The starting design is a 63-residue minibinder that lays two helices against a hemerythrin domain-containing protein from Rhodocyclales. Every structure and every effect on binding described here is computed, not measured.

Target sequence: MEAQELLEDMHRRCDDLLMSLDSFVQREAWPEAETTYGRLRTSMRAHFEAEEEELFPAFERQAYVNATSTAIMRREHQRMNAMMDHMGGAIAVCDVVSYLNESVRLRSLLTQHARKEDFLMDAVFGVATQASDRHLA

Starting binder sequence: MSLTKKQALEKLKVAKERLQELYDKEKEKLKGTPDAPSIMEFMEDIIKSIEKRYDEIKKMKDD

A model of the two together, with the target as the first chain:
């Protein structure tokens, strides 16, 4: 149960930073966008590392969670990292349109990722699916 | 010894029943959203993995 609260806190931190970053880019506040991007990138890295080092191995220890499920989750981390890199590149050249296009894709994948993660959390730890309603929308 | 096989099958049955309930709830929440197919396919694959594991254990010889 505490693990779900920690995961929610990490998702909330990333969501707040992403919303702030989108706002700074839309207003063309580029120094603030670069600072906020750095904070978001650090938070996302820490979040994905904690999941891949601790959470996904816990899922894999369940006999009925196959390696395909966690391989999908790890691949989604790789895709989101690539989206973040593209967003960073767009910020570096002050390209609002390229940034926003990629940010929309990142938010969509992050939402899907969180719902899959909640289902795995419930499969392994017996946590209610209501977590997917409280964070990442 | 055969109790170990029976216990494993029961645990899988209970897990499948619980996850099927959660799947049905999520299906209704996600109905019509663009993300629904990806999420539902992922959940379906987990339930199928439980079913596959159940069948594998059921086919194992008792000690």
């Amino acid at each position: 149960m505490e693990a779900q609260e920690l995961l929610e806190d990490m998702h909330r931190r990333c969501d707040d930073l992403l919303m702030s970053l989108d706002s700074f880019v839309q207003r063309e506040a580029w120094p603030e966008a670069e600072t906020t991007y750095g904070r978001l990138r650090t938070s996302m890295r820490a979040h994905f590392e904690a999941e891949e080092e601790e959470l996904f191995p816990a899922f894999e220890r369940q006999a009925y969670v196959n390696a395909t499920s966690t391989a999908i989750m790890r691949r989604e981390h790789q895709r989101m990292n690539a989206m973040m890199d593209h967003m960073g590149g767009a910020i570096a050249v002050c390209d609002v349109v390229s940034y926003l296009n990629e940010s929309v894709r990142l938010r969509s994948l992050l939402t899907q990722h969180a719902r899959k993660e909640d289902f795995l959390m419930d499969a392994v730890f017996g946590v209610a699916t209501q977590a997917s309603d409280r964070h990442l929308a | 010894m055969s109790l170990t096989k029976k216990q494993a099958l029961e645990k899988l049955k209970v897990a499948k029943e619980r996850l099927q309930e959660l799947y049905d709830k999520e299906k209704e929440k996600l109905k019509g959203t663009p993300d629904a197919p990806s999420i539902m396919e992922f959940m379906e694959d987990i339930i199928k993995s439980i079913e596959k594991r159940y069948d594998e254990i059921k086919k194992m010889k008792d000690d």

On the binder's first helix, Leu12 and Ala15 lie against the target's Tyr64, while Leu19 and Leu22 meet its Phe119. Binder Arg18 and Glu26 form salt bridges with target Asp122 and Arg115, respectively. The second helix runs from Asp35 and Ser38, both hydrogen-bonded to target Gln112, through the nonpolar Ile39, Phe42, Met43 and Ile46, to Ile50 beside target Tyr64. Each round mutates the best design so far, the incumbent, and is judged against it.

## Round 1: L19F

L19F ranks lower than the starting design. Leu19, on the first helix, touches the target's Phe119 and Ala123. Phenylalanine keeps both and also reaches target Tyr64, so lost contact cannot explain the result. A rigid ring may simply fit this space less comfortably than leucine does.

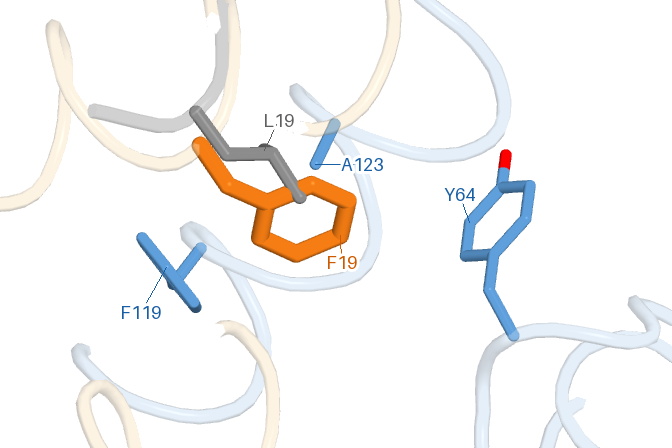
L19F beside target Tyr64, Phe119 and Ala123, with the old side chain in gray, the new one in orange and target residues in blue. Each close-up shows one of several predicted models, with close polar atoms joined by dashes; the text goes by what most predictions agree on, which may be fewer bonds.

## Round 2: F42E

F42E is predicted to be very harmful. From the second helix, Phe42 nestles among the target's Ser69, Ile72, Met73, Lys116 and Leu120, a largely nonpolar pocket. With glutamate, the model no longer places the binder reliably. Burying a carboxylate here is probably costly, even with a lysine nearby.

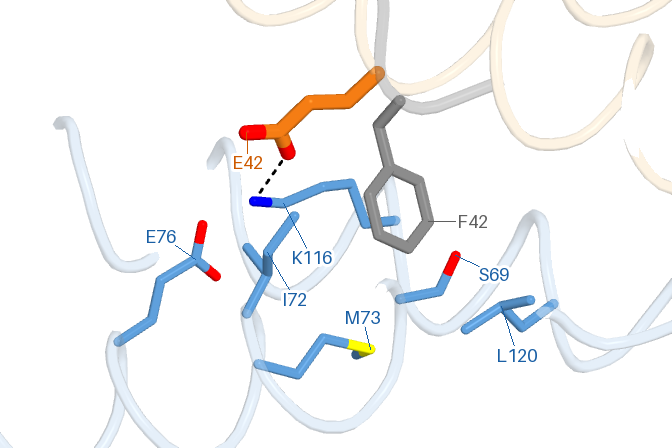
F42E with target Ser69, Ile72, Met73, Glu76, Lys116 and Leu120.

## Round 3: R18F

R18F comes out ahead in the prediction and becomes the incumbent. Arg18 made a salt bridge with target Asp122. The phenylalanine lies along that same aspartate and extends over the target's Gly126, Val127 and Gln130, while binder Ala15 gains contact with Val127. Glycine leaves a helix surface open to a flat ring, and covering that patch is plausibly worth more than the ion pair.

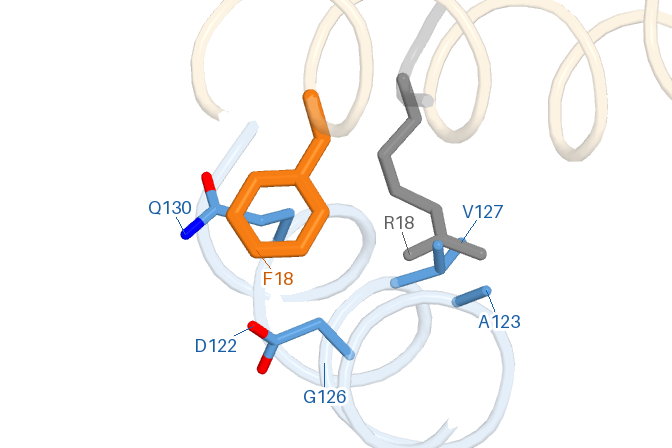
R18F with target Asp122, Ala123, Gly126, Val127 and Gln130.

## Round 4: M43Q

M43Q ranks higher and is carried forward. On the second helix, methionine and glutamine both rest against the target's Phe119, so the contacts do not explain the gain. Glutamine has a similar reach with a polar tip, which might suit a partly exposed position.

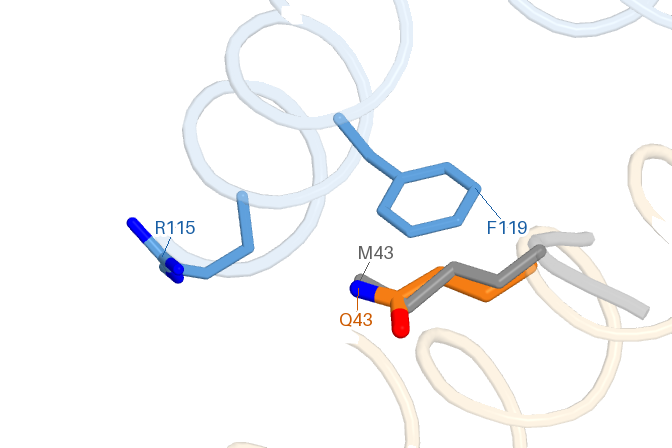
M43Q with target Arg115 and Phe119.

## Round 5: F42Q

With F42Q the binder is much less likely to bind, by the model. Phe42 had filled the pocket around target Ile72, Met73 and Leu120, and without it the placement again becomes uncertain. Glutamine is neutral, so glutamate's charge cannot be the whole story in round 2. Both results suggest that the pocket needs nonpolar bulk.

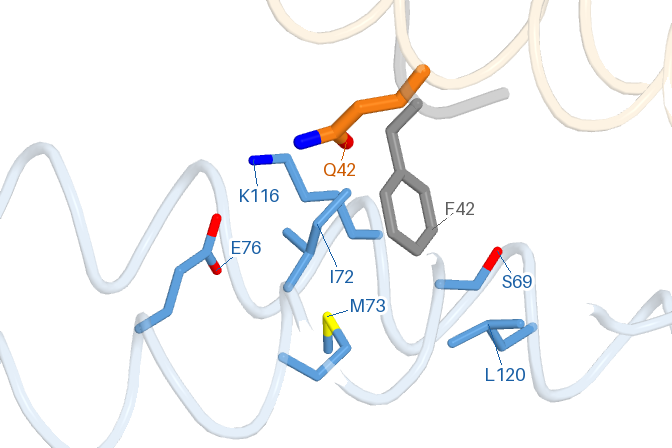
F42Q, laid onto the earlier design's pose, with target Ser69, Ile72, Met73, Glu76, Lys116 and Leu120.

## Round 6: S38T

S38T falls far behind in the prediction. Ser38, early in the second helix, hydrogen-bonds to the target's Gln112 and Lys116, whereas threonine only grazes them. The hydroxyl is still there, but the added methyl group probably keeps it from taking the orientation those bonds require.

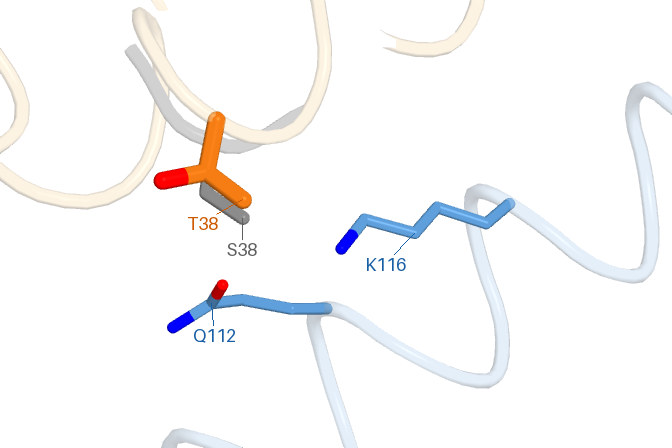
S38T with target Gln112 and Lys116.

## Round 7: E26L

E26L ranks much lower. Glu26, on the first helix, pairs with the target's Arg115, and the leucine variant has no dependable position on the target. Leucine is comfortable in helices but offers nothing to a positive charge, so the missing salt bridge is the likely cause.

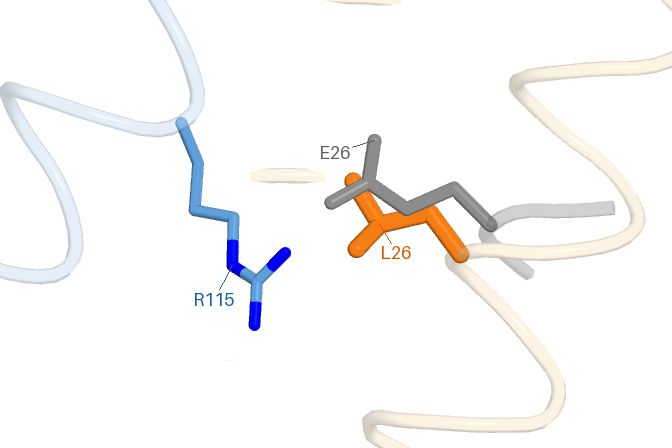
E26L with target Arg115.

## Round 8: L22I, Y23H and M60E

Together, L22I, Y23H and M60E are predicted to be helpful, and all three pass into the incumbent. By this stage binder Leu22 touches only target Asp122, and isoleucine adds target Phe119. Its neighbor at position 23 only brushes Phe119, as tyrosine or histidine. Position 60, in a loop, stays clear of the target either way.

The second helix changes its contacts too. Binder Ile46 exchanges target Leu120 for Phe59 and Ser69, binder Arg53 meets target Tyr64, and binder Asp35 loses a hydrogen bond to target Ser108. This looks like a small reseating of the interface, but no single mutation can be credited.

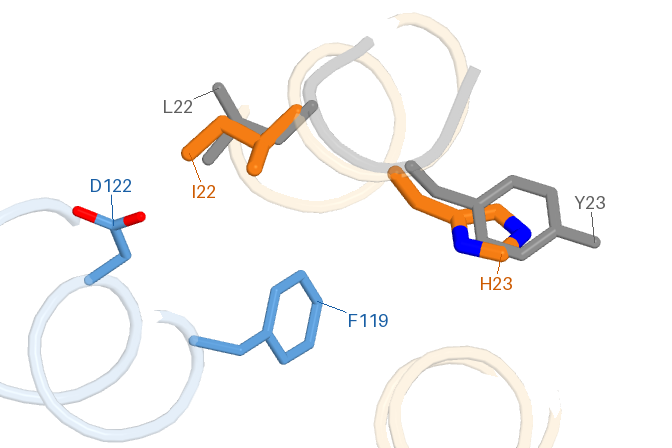
L22I and Y23H with target Phe119 and Asp122.

## Round 9: I39A

I39A leaves the design less likely to bind, by the model. Ile39, on the second helix, leans against the target's Gln112 and Arg115, and alanine retains only Arg115. Binder Asp35 also loses its hydrogen bond to Gln112, although binder Leu30 picks up Arg115. Long polar side chains have nonpolar stems, and isoleucine probably steadies them in a way that alanine is too short to match.

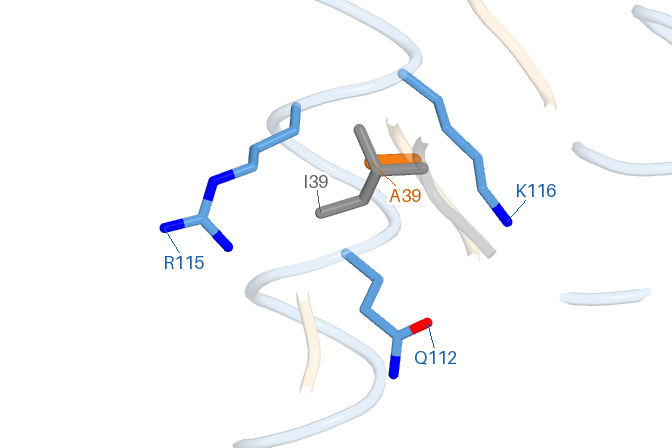
I39A with target Gln112, Arg115 and Lys116.

## Round 10: K11F

K11F ranks about level with the incumbent, so Lys11 stays. This first-helix lysine just skims the target's Leu136 and Ala137, while phenylalanine settles against target Val127 and Ala131. The new nonpolar contact brings no clear predicted benefit, perhaps because it lies at the rim of the interface.

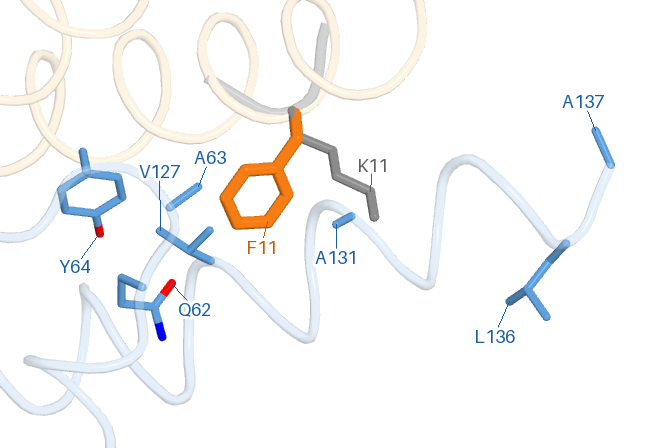
K11F with target Gln62, Ala63, Tyr64, Val127, Ala131, Leu136 and Ala137.

## Round 11: I46V

The prediction puts I46V behind the incumbent. Ile46, on the second helix, spans the target's Phe59, Ser69 and Phe119, but valine, one carbon shorter, reaches only Phe119. Binder Arg53 also lets go of target Tyr64. Binder His23 gains contact with target Phe119 and binder Asp35 recovers its bond to target Ser108, yet these apparently do not make up for the emptier space.

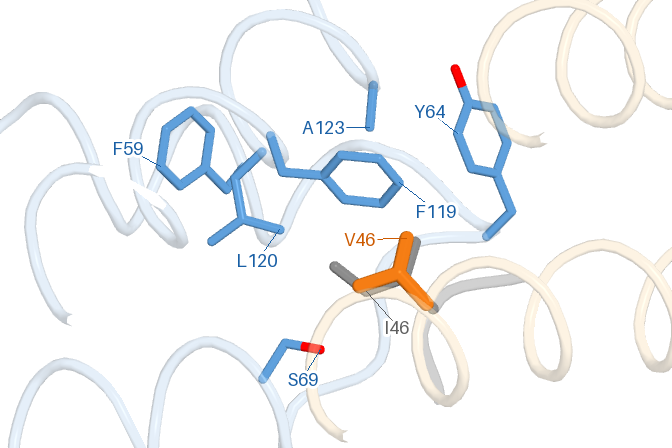
I46V with target Phe59, Tyr64, Ser69, Phe119, Leu120 and Ala123.

## Round 12: K11I

K11I is predicted to be harmless, with no gain either, and is not kept. Isoleucine gives up the lysine's glancing contact with target Leu136 and Ala137 and finds no lasting replacement. Taken with round 10, this suggests that little depends on binder position 11.

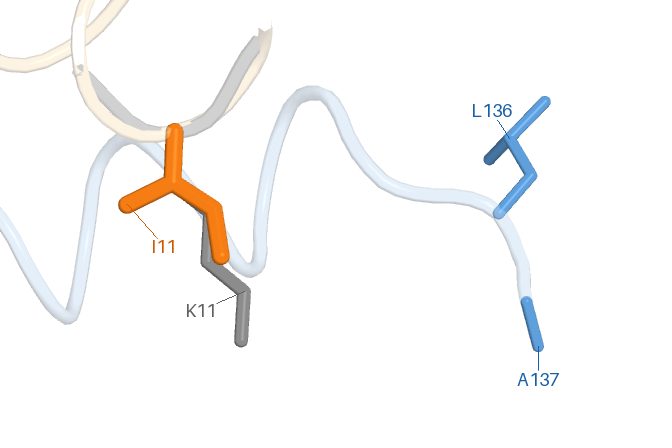
K11I with target Leu136 and Ala137.

## Round 13: V14F, L19V and I50S

The combination of V14F, L19V and I50S ranks far lower. In the incumbent, Val14 touches the target's Gln130, Arg134 and Leu136. Leu19 sits among target Phe119, Asp122, Ala123 and Val127, and Ile50 lies against target Tyr64. The model cannot settle on a placement for the variant. Crowding at 14, a gap at 19 or lost nonpolar contact at 50 could each contribute, and this round cannot separate them.

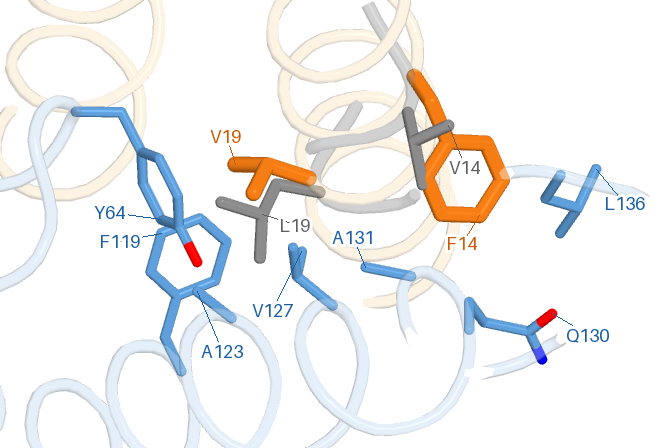
L19V and V14F with target Tyr64, Phe119, Ala123, Val127, Gln130, Ala131 and Leu136.

## Round 14: V14I

V14I makes no real difference to the ranking, and the incumbent keeps Val14. Both side chains reach from the first helix to target Gln130 and Arg134, with isoleucine trading target Leu136 for Ala131. There seems to be room for another carbon, but no reward for it.

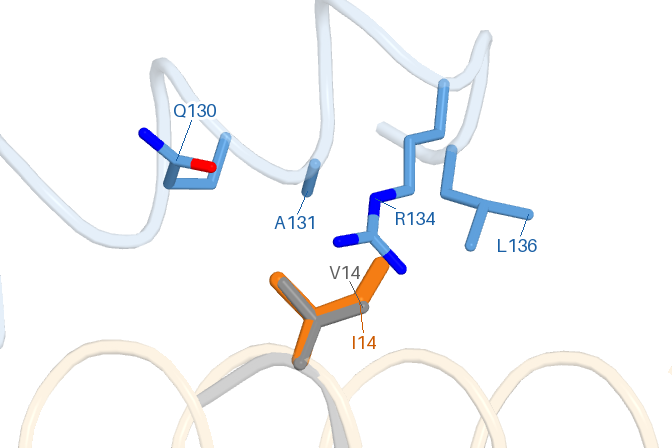
V14I with target Gln130, Ala131, Arg134 and Leu136.

## Round 15: I22Y, E26P and Q43H

A design carrying I22Y, E26P and Q43H is far less likely to bind, by the model. Binder Ile22 and Gln43 had both met target Phe119, Ile22 also touched target Asp122, and binder Glu26 paired with target Arg115. The variant's position is too uncertain to read new contacts from. Proline removes the same salt bridge as in round 7 and tends to disrupt helices, making it a natural suspect, though the other mutations may share the blame.

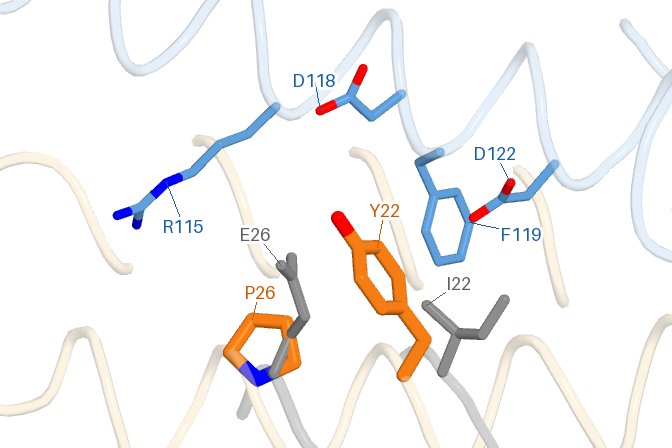
I22Y and E26P with target Arg115, Asp118, Phe119 and Asp122.

## Round 16: E17D

The ranking is essentially unchanged by E17D, which is not adopted. Glu17, on the first helix, forms a salt bridge with the target's Arg134, and the shorter aspartate does not hold onto the target. This peripheral ion pair appears dispensable, unlike the one at binder Glu26.

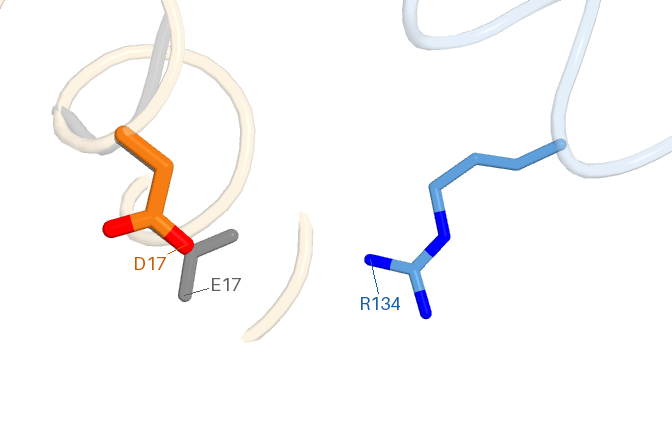
E17D with target Arg134.

## Round 17: E10R

E10R comes out about even in the prediction, so Glu10 remains. The glutamate, on the first helix, touches target Leu136, while arginine makes no persistent contact. Tolerance of a charge reversal suggests that this position mostly faces solvent.

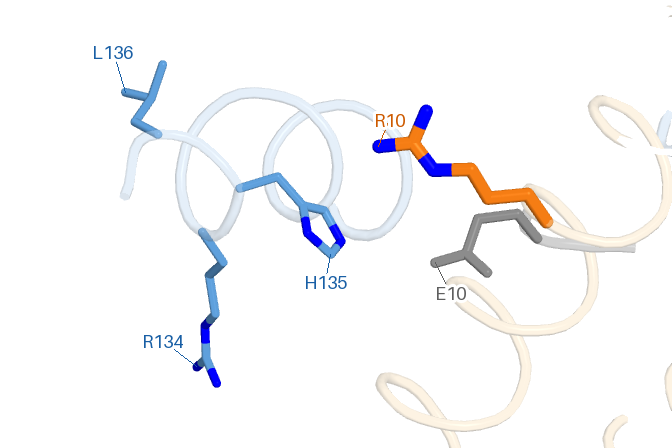
E10R with target Arg134, His135 and Leu136.

## Round 18: V14I, I22Y and I39F

V14I, I22Y and I39F are jointly predicted to be very harmful. In the incumbent, Val14 lies by target Gln130, Arg134 and Leu136, Ile22 by target Phe119 and Asp122, and Ile39 by target Gln112 and Arg115. No reliable arrangement emerges for the variant. V14I was harmless alone, which points toward the aromatic rings, possibly too bulky for spaces that isoleucine fills. I22Y also appeared in round 15, but neither it nor I39F is tested alone.

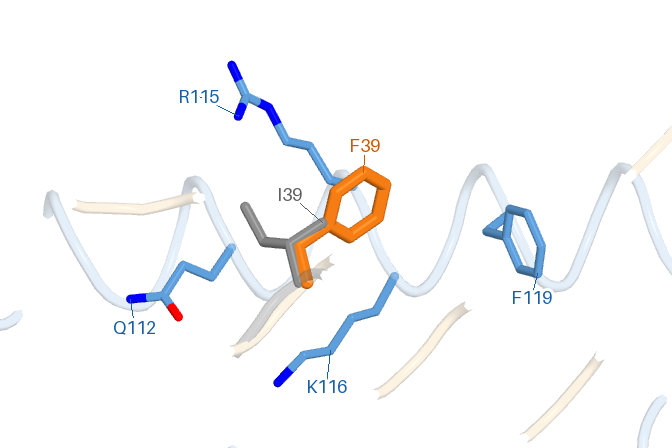
I39F with target Gln112, Arg115, Lys116 and Phe119.

## The resulting design

The best design overall is the one from round 8, carrying R18F, L22I, Y23H, M43Q and M60E. It ranks far higher than the start, and the model is confident of its interface.

Final binder sequence: MSLTKKQALEKLKVAKEFLQEIHDKEKEKLKGTPDAPSIMEFQEDIIKSIEKRYDEIKKEKDD

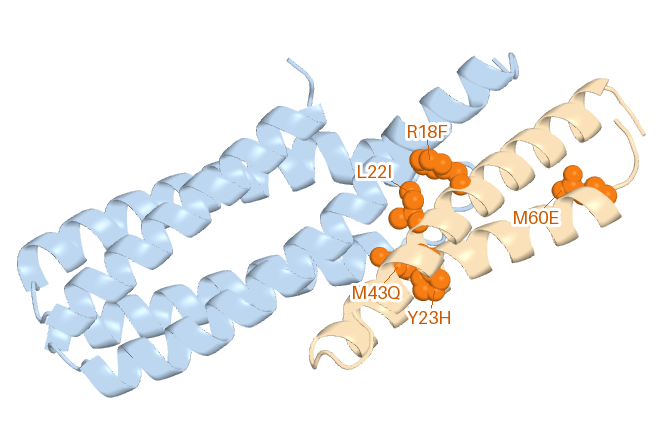
The whole final complex, with the target in pale blue, the binder in pale orange and the side chains that differ from the start as orange spheres.

## What this target wants

The predictions favor a closely fitted nonpolar center. Binder position 42 needs nonpolar bulk, as phenylalanine provides, in the pocket around target Ile72, Met73 and Leu120. Another phenylalanine at binder position 18 covers target Gly126 and Val127. Around target Phe119, the favored binder residues are leucine at 19, glutamine at 43 and isoleucine at 46, along with isoleucine at 22, whose own contribution is not isolated. Isoleucine at 39 supports target Gln112 and Arg115.

The predictions also favor keeping particular polar partners: binder Ser38 for target Gln112 and Lys116, and binder Glu26 for target Arg115. Binder positions 10, 11 and 17 are more forgiving, and 14 accepts valine or isoleucine.

The changes to avoid, by the model, are polar side chains at binder position 42, threonine at 38, loss of the acid at 26, smaller residues at 39 or 46, and phenylalanine at 19. Aromatic rings at 14, 22 and 39 deserve caution, though the evidence against them comes only from combined mutations.